Interviewer: What surface does the binder cover?

Designer: A patch of strands and loops on a Rieske domain-containing protein from Bacteroidota, with aliphatic and aromatic side chains among charged ones. All structures and outcomes here are computed, not measured.

Interviewer: The target sequence is: MFYVTYNMINMKYIKVLPLLILFLSCKKTDNFPEYPVVLEFNITAAAPELAALNSYKEFTKPANINQRLGLGGILIFHTVEDKFYAFDMACPYEVKAETKVHCNNLGVVVCDSCRSQFYVGDGTGFVQKGQSKNPLKKYTVYYDASRGNILVTN

The starting 70-residue minibinder, our first template, is: MEELKKAARELIAIAEKLGPRDRKIRAAVSLMKKMLKIIEESDNEDDEEANKQILMRMMMQLMRLLKKLN

This is the structural model for those sequences.
Amino acid sequence: MFYVTYNMINMKYIKVLPLLILFLSCKKTDNFPEYPVVLEFNITAAAPELAALNSYKEFTKPANINQRLGLGGILIFHTVEDKFYAFDMACPYEVKAETKVHCNNLGVVVCDSCRSQFYVGDGTGFVQKGQSKNPLKKYTVYYDASRGNILVTN
Amino acid sequence: MEELKKAARELIAIAEKLGPRDRKIRAAVSLMKKMLKIIEESDNEDDEEANKQILMRMMMQLMRLLKKLN
């Protein structure tokens, strides 16, 4: 039932939503190991698919000696709100480098093993279905719009 | 269900007419198309609750985008 979809042009109701989002992001994943994350690149040169809104790219193999990709690799999502978010690709339930999650074109991320589902389209990585108690491990993204450069770090 | 799909397609068509130059309207259209795809493909009841939660999050994103048009 999507009567809310019909009302989405109405701008008056949008003010309450930010408060709900803030509360969803507060919890920390205690058991996820802290591997180094250093991933820096120019979008046009190295990842032109990330220029589009609602796009993503999975980084599982370092392109150079300086790249550090956390435990399972890095998923970067470019949201419709023109923001970049980064997540570790190791499933937060399995917590193993070889047990990865993979994103689809809807911003839904699924673990290969436990089949837990997470949503990254809004940048949260929150669990939508399955056994995981924790969201995807999230990393800080610095975006320099003037140069088109991204730096992902922890 | 079919009435909701028809209404969604009409809203997308209106937004596309309004927004070829506006990046935020194009983003809203892209999001609405993904929501419609989930609705049209959700004949599988196994994923019904997960799909509702995803659609709810997409709706919140859409409302934030539309707020910034003022």
């Amino acid at each position: 039932m999507f009567y809310v979809t019909y009302n989405m042009i109405n701008m008056k109701y949008i003010k309450v939503l930010p408060l709900l989002i803030l509360f969803l992001s507060c919890k920390k994943t205690d058991n996820f190991p802290e591997y180094p994350v250093v991933l820096e690149f120019n979008i046009t040169a190295a990842a032109p698919e990330l220029a589009a809104l609602n796009s993503y790219k999975e980084f599982t193999k370092p392109a150079n000696i300086n790249q550090r990709l956390g435990l399972g690799g890095i998923l970067i999502f470019h949201t419709v709100e023109d923001k970049f978010y980064a997540f570790d690709m190791a499933c937060p339930y399995e917590v193993k480098a070889e047990t990865k999650v993979h994103c689809n074109n809807l911003g839904v991320v699924v673990c290969d093993s436990c089949r837990s589902q997470f949503y990254v389209g809004d940048g949260t990585g929150f669990v939508q279905k399955g056994q995981s108690k924790n969201p995807l491990k999230k990393y800080t993204v610095y975006y320099d719009a003037s140069r088109g450069n991204i730096l992902v770090t922890n | 269900m079919e009435e909701l799909k028809k209404a969604a397609r009409e809203l997308i068509a209106i937004a596309e007419k309004l927004g070829p130059r506006d990046r935020k309207i194009r983003a809203a259209v892209s999001l609405m198309k993904k929501m419609l795809k989930i609705i049209e493909e959700s004949d599988n009841e196994d994923d019904e609750e997960a799909n509702k939660q995803i659609l709810m999050r997409m709706m919140m994103q859409l409302m934030r985008l539309l707020k910034k048009l003022n």

How do they meet?

Designer: The binder's helix 2 lies against target L53, V80 and L106. Helix 3 covers target Y119 and F126, with salt bridges to E81, D122 and K129.

Interviewer: Each swap changes a binder residue. What about D22→S, in a loop with no steady target contact?

Designer: It is predicted to be tolerated, with no gain, so the template stays. Serine also makes no steady contact, and binder L31 and Q61 lose touch with target V80.

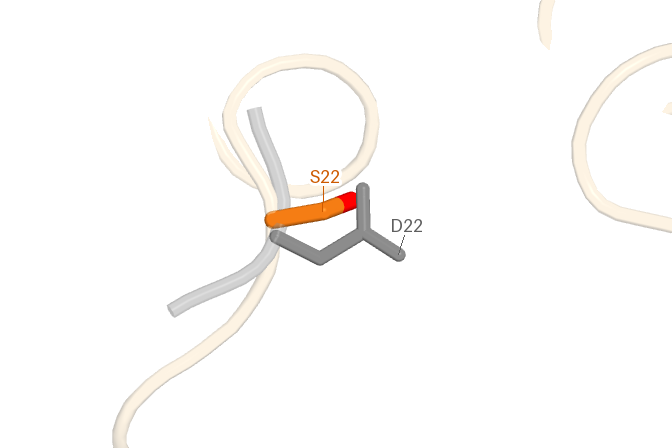
D22→S, with no target residue nearby; close-ups show old side chains gray, new ones orange and target residues blue. Each close-up shows one of several predicted models, with close polar atoms joined by dashes; some don't hold up in repeat predictions, and the text doesn't count them.

Interviewer: And K68→N, on helix 3, also without a lasting contact?

Designer: This candidate ranks about level. Asparagine finds no partner either, suggesting the charge matters little here.

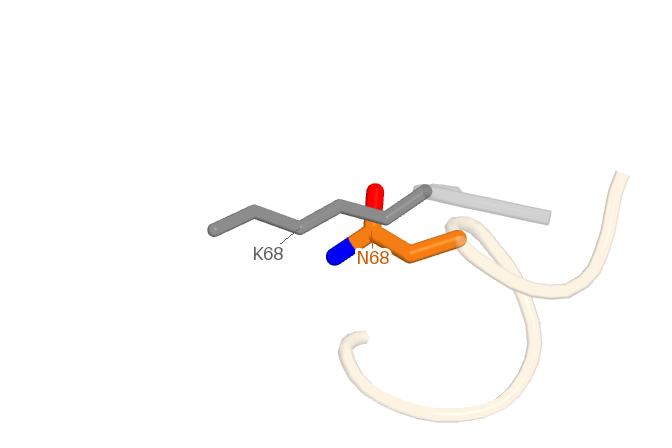
K68→N, with no target residue close enough to draw.

Interviewer: R57→N? That helix 3 arginine rests on target Y119 and F126 and forms a salt bridge with D122.

Designer: It ranks worse, with no reliable placement on the target. Asparagine may be too short to lie along those rings, and it lacks the charge.

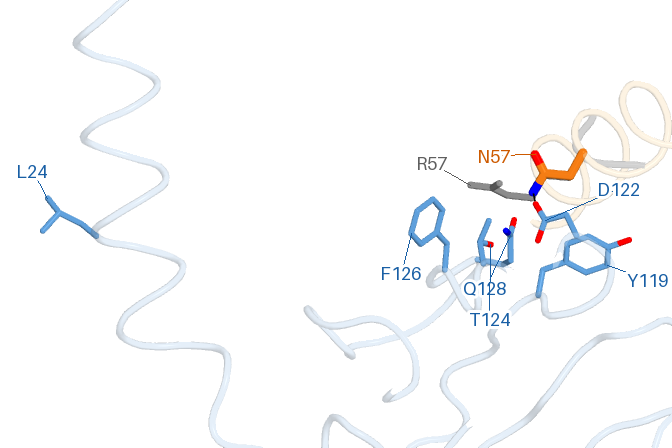
R57→N, with target Y119, D122 and F126.

Interviewer: A50→E, where helix 3 touches target K129?

Designer: It comes out behind in the prediction, and the docking becomes uncertain. Glutamate might seem to suit a lysine neighbor, but there may be too little room.

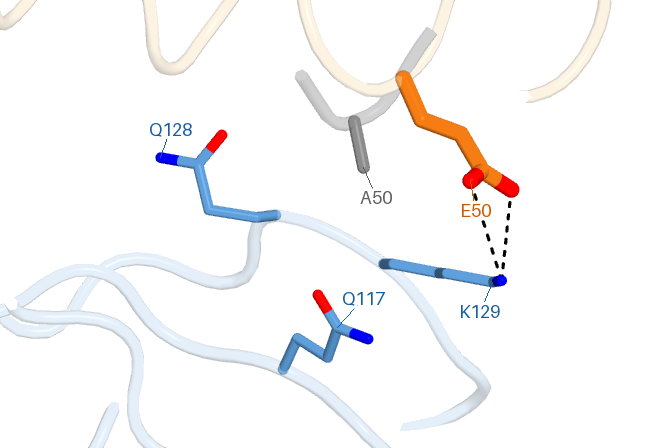
A50→E, with target Q117, Q128 and K129.

Interviewer: A27→Y, on helix 2 against target V80?

Designer: The swap is predicted to be damaging. No dependable pose emerges, plausibly because the large ring cannot fit where a methyl group sits.

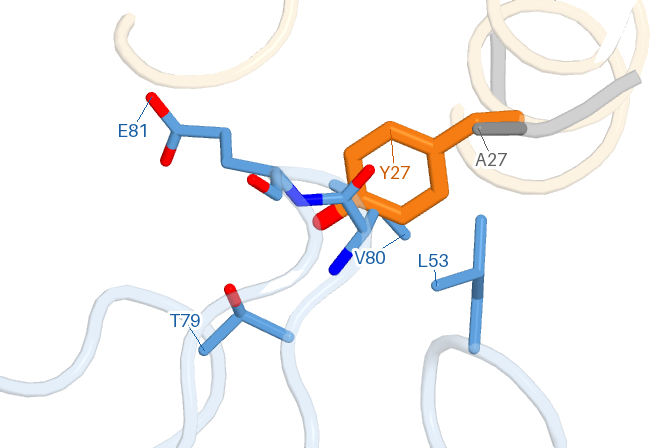
A27→Y laid onto the earlier pose, with target L53, T79, V80 and E81.

Interviewer: L31→I, a turn along, also touching target V80?

Designer: It underperforms in silico, without a trustworthy pose. Isoleucine keeps the greasy character, but branching close to the backbone may suit this helix position poorly.

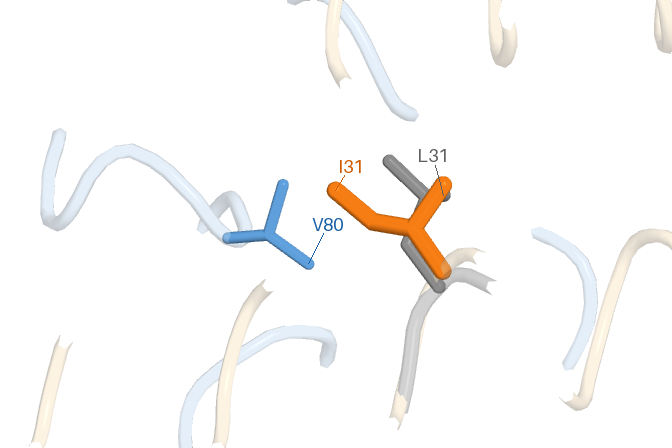
L31→I laid onto the earlier pose, with target V80.

Interviewer: R57→Y, replacing the arginine that meets target Y119, F126 and D122?

Designer: That is computed to be unfavorable, and the binder's position is unresolved. A rigid ring probably cannot follow arginine's flexible path over the aromatics.

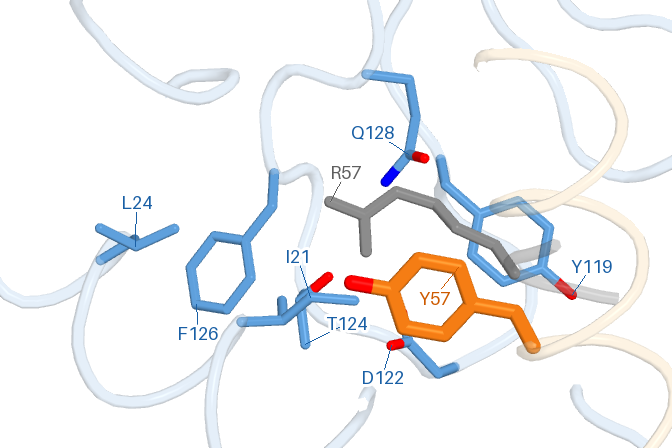
R57→Y, with target Y119, D122 and F126.

Interviewer: L18→I, on helix 1, with no steady target contact?

Designer: The ranking is essentially unchanged. Isoleucine stays off the target too, while binder L31 loses target V80 and binder K34 loses N54.

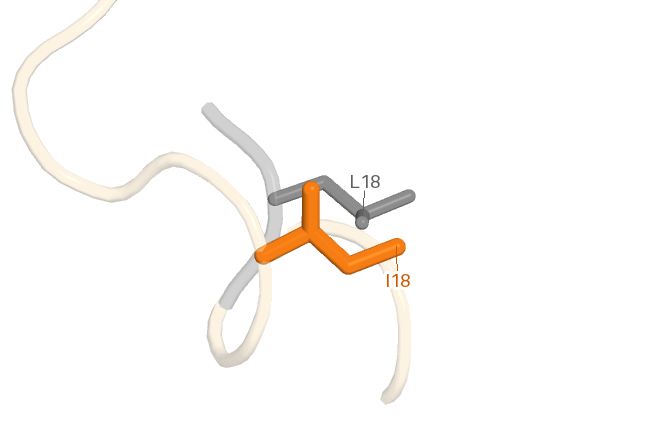
L18→I, with no target residue within drawing range.

Interviewer: L11→Q, another helix 1 leucine without a regular target partner?

Designer: It ranks worse, and no convincing complex forms. The leucine may help hold the helices together, which a polar amide would do poorly.

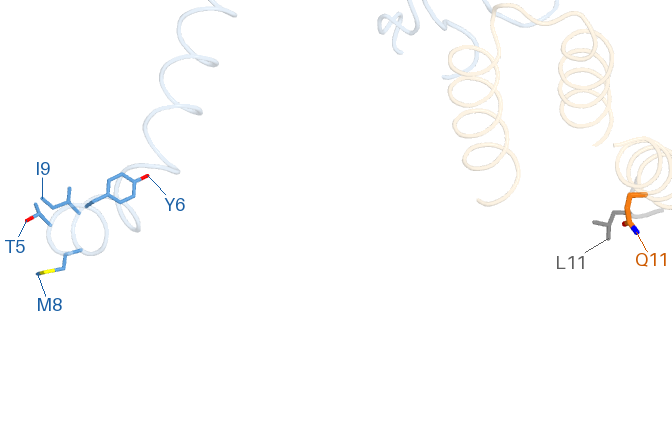
L11→Q, with target T5, Y6, M8 and I9.

Interviewer: L18→K, putting a charge at that noncontacting helix 1 position?

Designer: It comes out far ahead in the prediction and becomes the template. Lysine makes no steady target contact, but the pose shifts: binder K34 leaves target N54, and binder I54 leaves V108. The contacts don't explain the gain. Since isoleucine was neutral, charge or polarity may be acting indirectly.

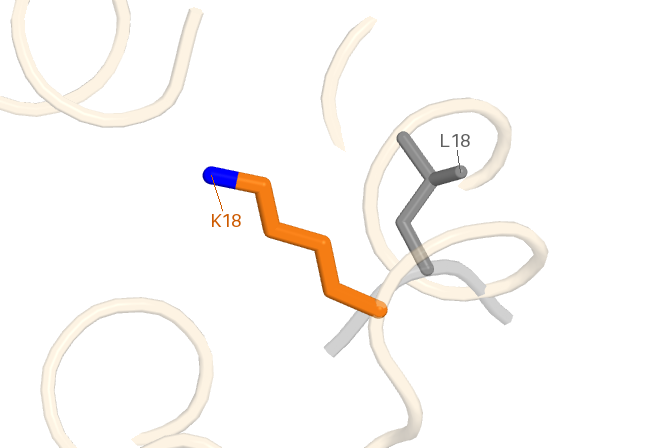
L18→K, with the old binder laid onto the new pose and no target residue nearby.

Interviewer: K67→E, on helix 3, with no persistent target contact?

Designer: It underperforms the new template in silico. Glutamate makes no steady contact either, so the cause is unclear, though reversing a charge could act at a distance.

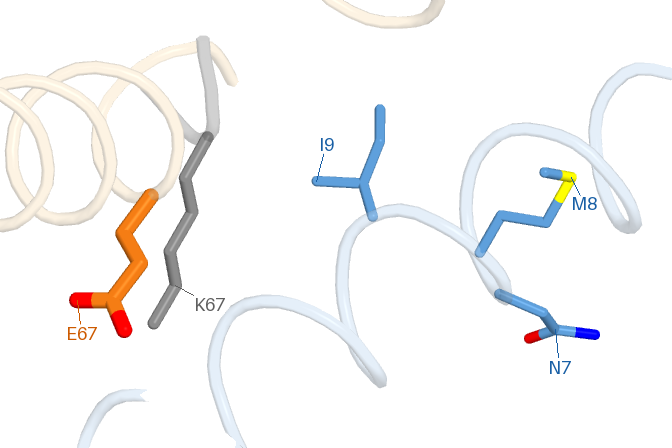
K67→E, with target N7, M8 and I9.

Interviewer: K34→R? This helix 2 lysine touches target L106 and hydrogen-bonds to the backbone of N105.

Designer: The candidate ranks worse. Arginine keeps those contacts, leans on N54 and N105, and adds hydrogen bonds to N54, while binder R64 stops nestling against target E81. Extra local contacts may come at a cost across the interface.

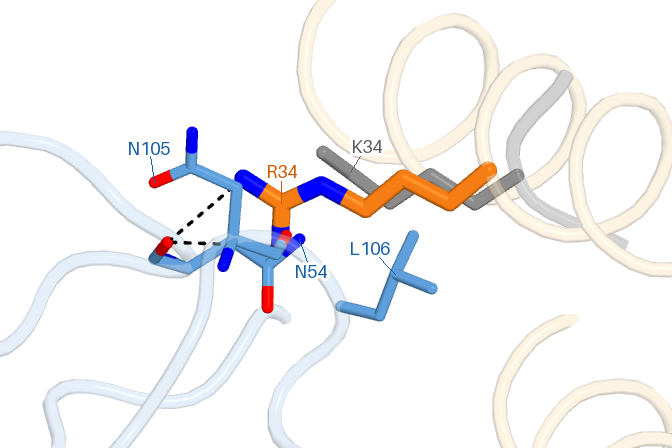
K34→R, with target N54, N105 and L106.

Interviewer: A50→V, where alanine now touches target Q128 and K129?

Designer: It is computed to be unfavorable. Valine meets the same residues, so as with glutamate, bulk is a plausible problem. Valine also favors helices less.

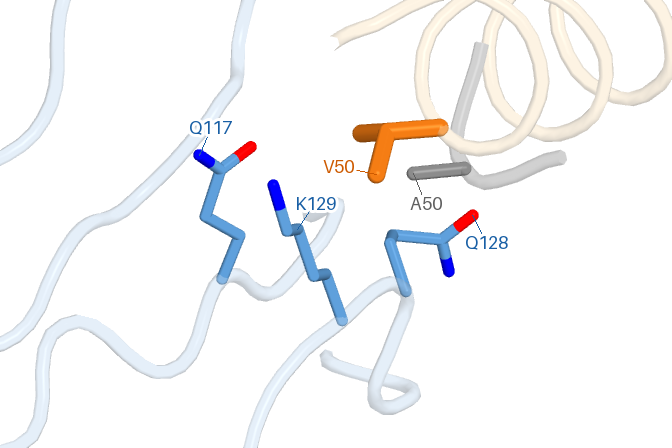
A50→V, with target Q117, Q128 and K129.

Interviewer: D22→S again, with the loop aspartate still off the target but K18 in place?

Designer: This time it ranks far better and is carried forward. Serine makes no steady contact, yet the pose shifts. Binder K24 gains target L53 and D82, and binder A28 gains V80. Binder K34 releases N105 and L106, and binder R23 loses a hydrogen bond to the target's A51 backbone. The loop may let helix 2 settle differently, a benefit that appears to depend on K18.

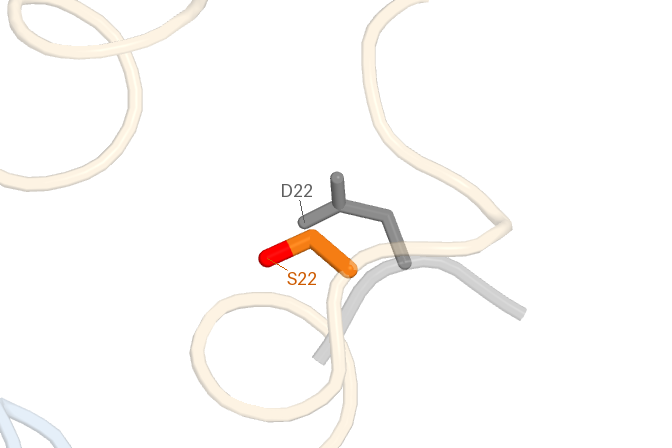
D22→S, with the old binder laid onto the new pose and no target residue nearby.

Interviewer: L31→Q, with that leucine now against target N54 and L106?

Designer: It is predicted to be tolerated, and the template stands. Glutamine touches V80 instead. Binder K34 regains target L106 as I38 loses it, and binder Q61 loses its hydrogen bond to Y119. Shape may matter more than greasiness here, although isoleucine was tried on another template.

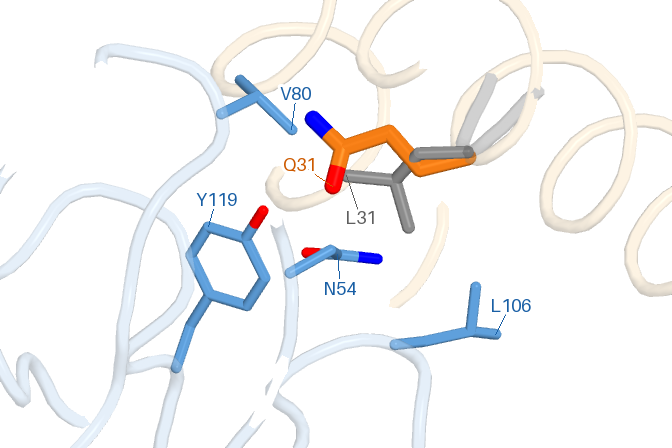
L31→Q, with the old binder laid onto the new pose, beside target N54, V80 and L106.

Interviewer: K24→F, where helix 2 lies against target L53 and D82?

Designer: It comes out far behind in the prediction. Phenylalanine touches the same residues, but the pose shifts. Binder A28 loses V80 and L31 loses N54 and L106, while K34 returns to N105 and L106. Lysine probably suits this spot by offering a carbon chain to leucine and a positive charge near aspartate.

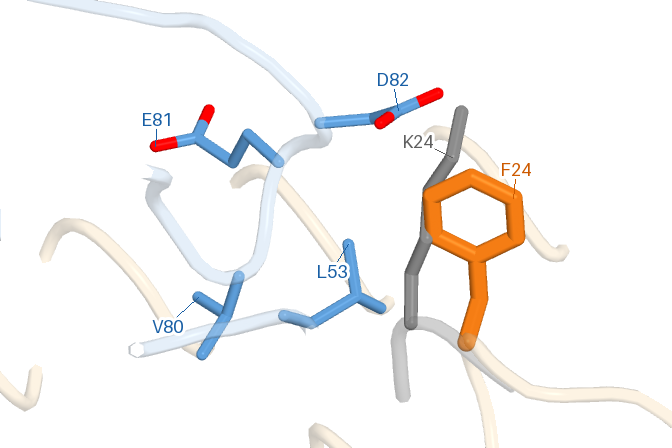
K24→F, with target L53, V80, E81 and D82.

Interviewer: A50→G, with alanine currently touching target Q128?

Designer: It ranks about the same and is not kept. Glycine only grazes Q128, and binder I54 regains target V108. That fits a position limited by space.

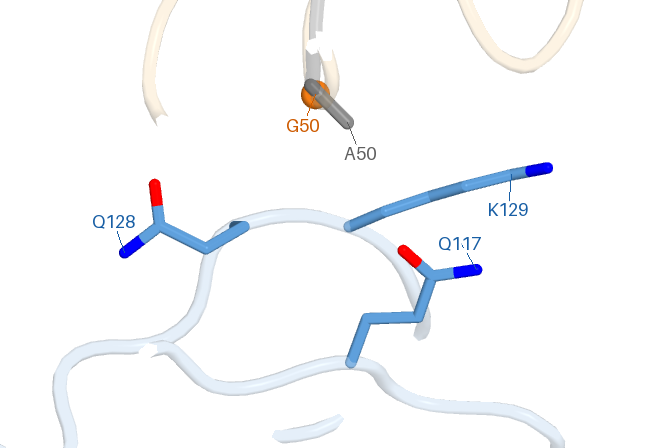
A50→G, with target Q117, Q128 and K129.

Interviewer: R57→Q, where arginine still meets target Y119, F126 and D122?

Designer: It is computed to be neutral, so arginine stays. Glutamine keeps Y119 but loses F126 and the salt bridge, and binder Q61 loses D122 and its hydrogen bond to Y119. The charge thus looks dispensable here. Glutamine's flexible reach may beat asparagine or tyrosine, or this template may simply be more forgiving.

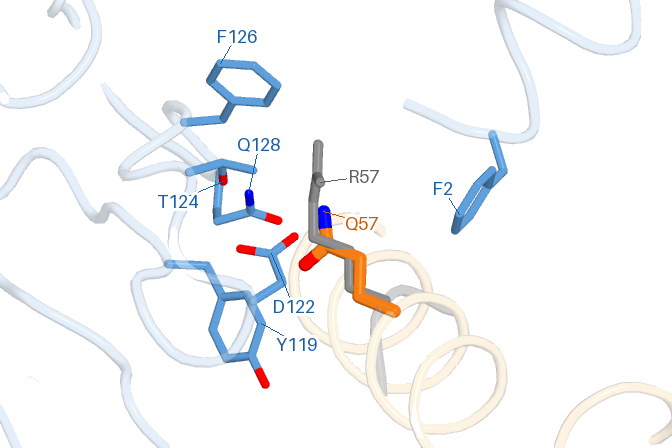
R57→Q, with target Y119, D122 and F126.

Interviewer: Which design is best overall?

Designer: The one carrying L18→K and D22→S, which ranks far better than the start and has a confidently predicted interface: MEELKKAARELIAIAEKKGPRSRKIRAAVSLMKKMLKIIEESDNEDDEEANKQILMRMMMQLMRLLKKLN

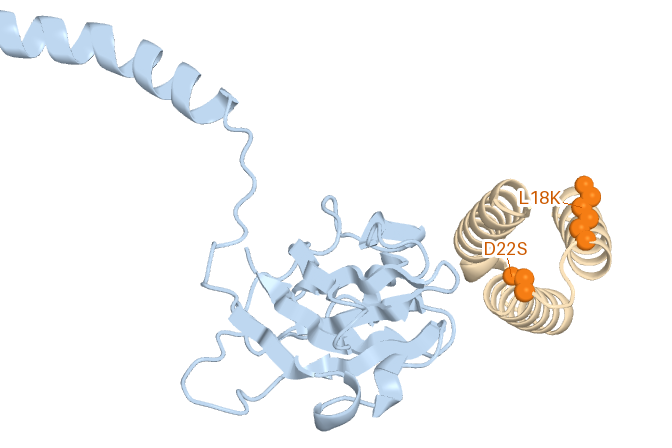
The final complex, target pale blue and binder pale orange, with changed side chains as orange spheres.

Interviewer: What does this target want from a binder?

Designer: On helix 2, the predictions favor lysine at 24 beside target L53 and D82, and a small residue at 27 against V80. Leucine or glutamine serves at 31. On helix 3, they favor alanine or glycine at 50 and a long, flexible side chain at 57 over target Y119.

Binder I54, M58 and Q61 also meet Y119, while R23, D47 and R64 form salt bridges with target D82, K129 and E81, though no swap tests these. Away from the interface, the predictions favor K18 and S22 together and keeping L11 and K67. They disfavor aromatics at 24, 27 and 57, asparagine at 57, isoleucine at 31, arginine at 34 and added bulk at 50.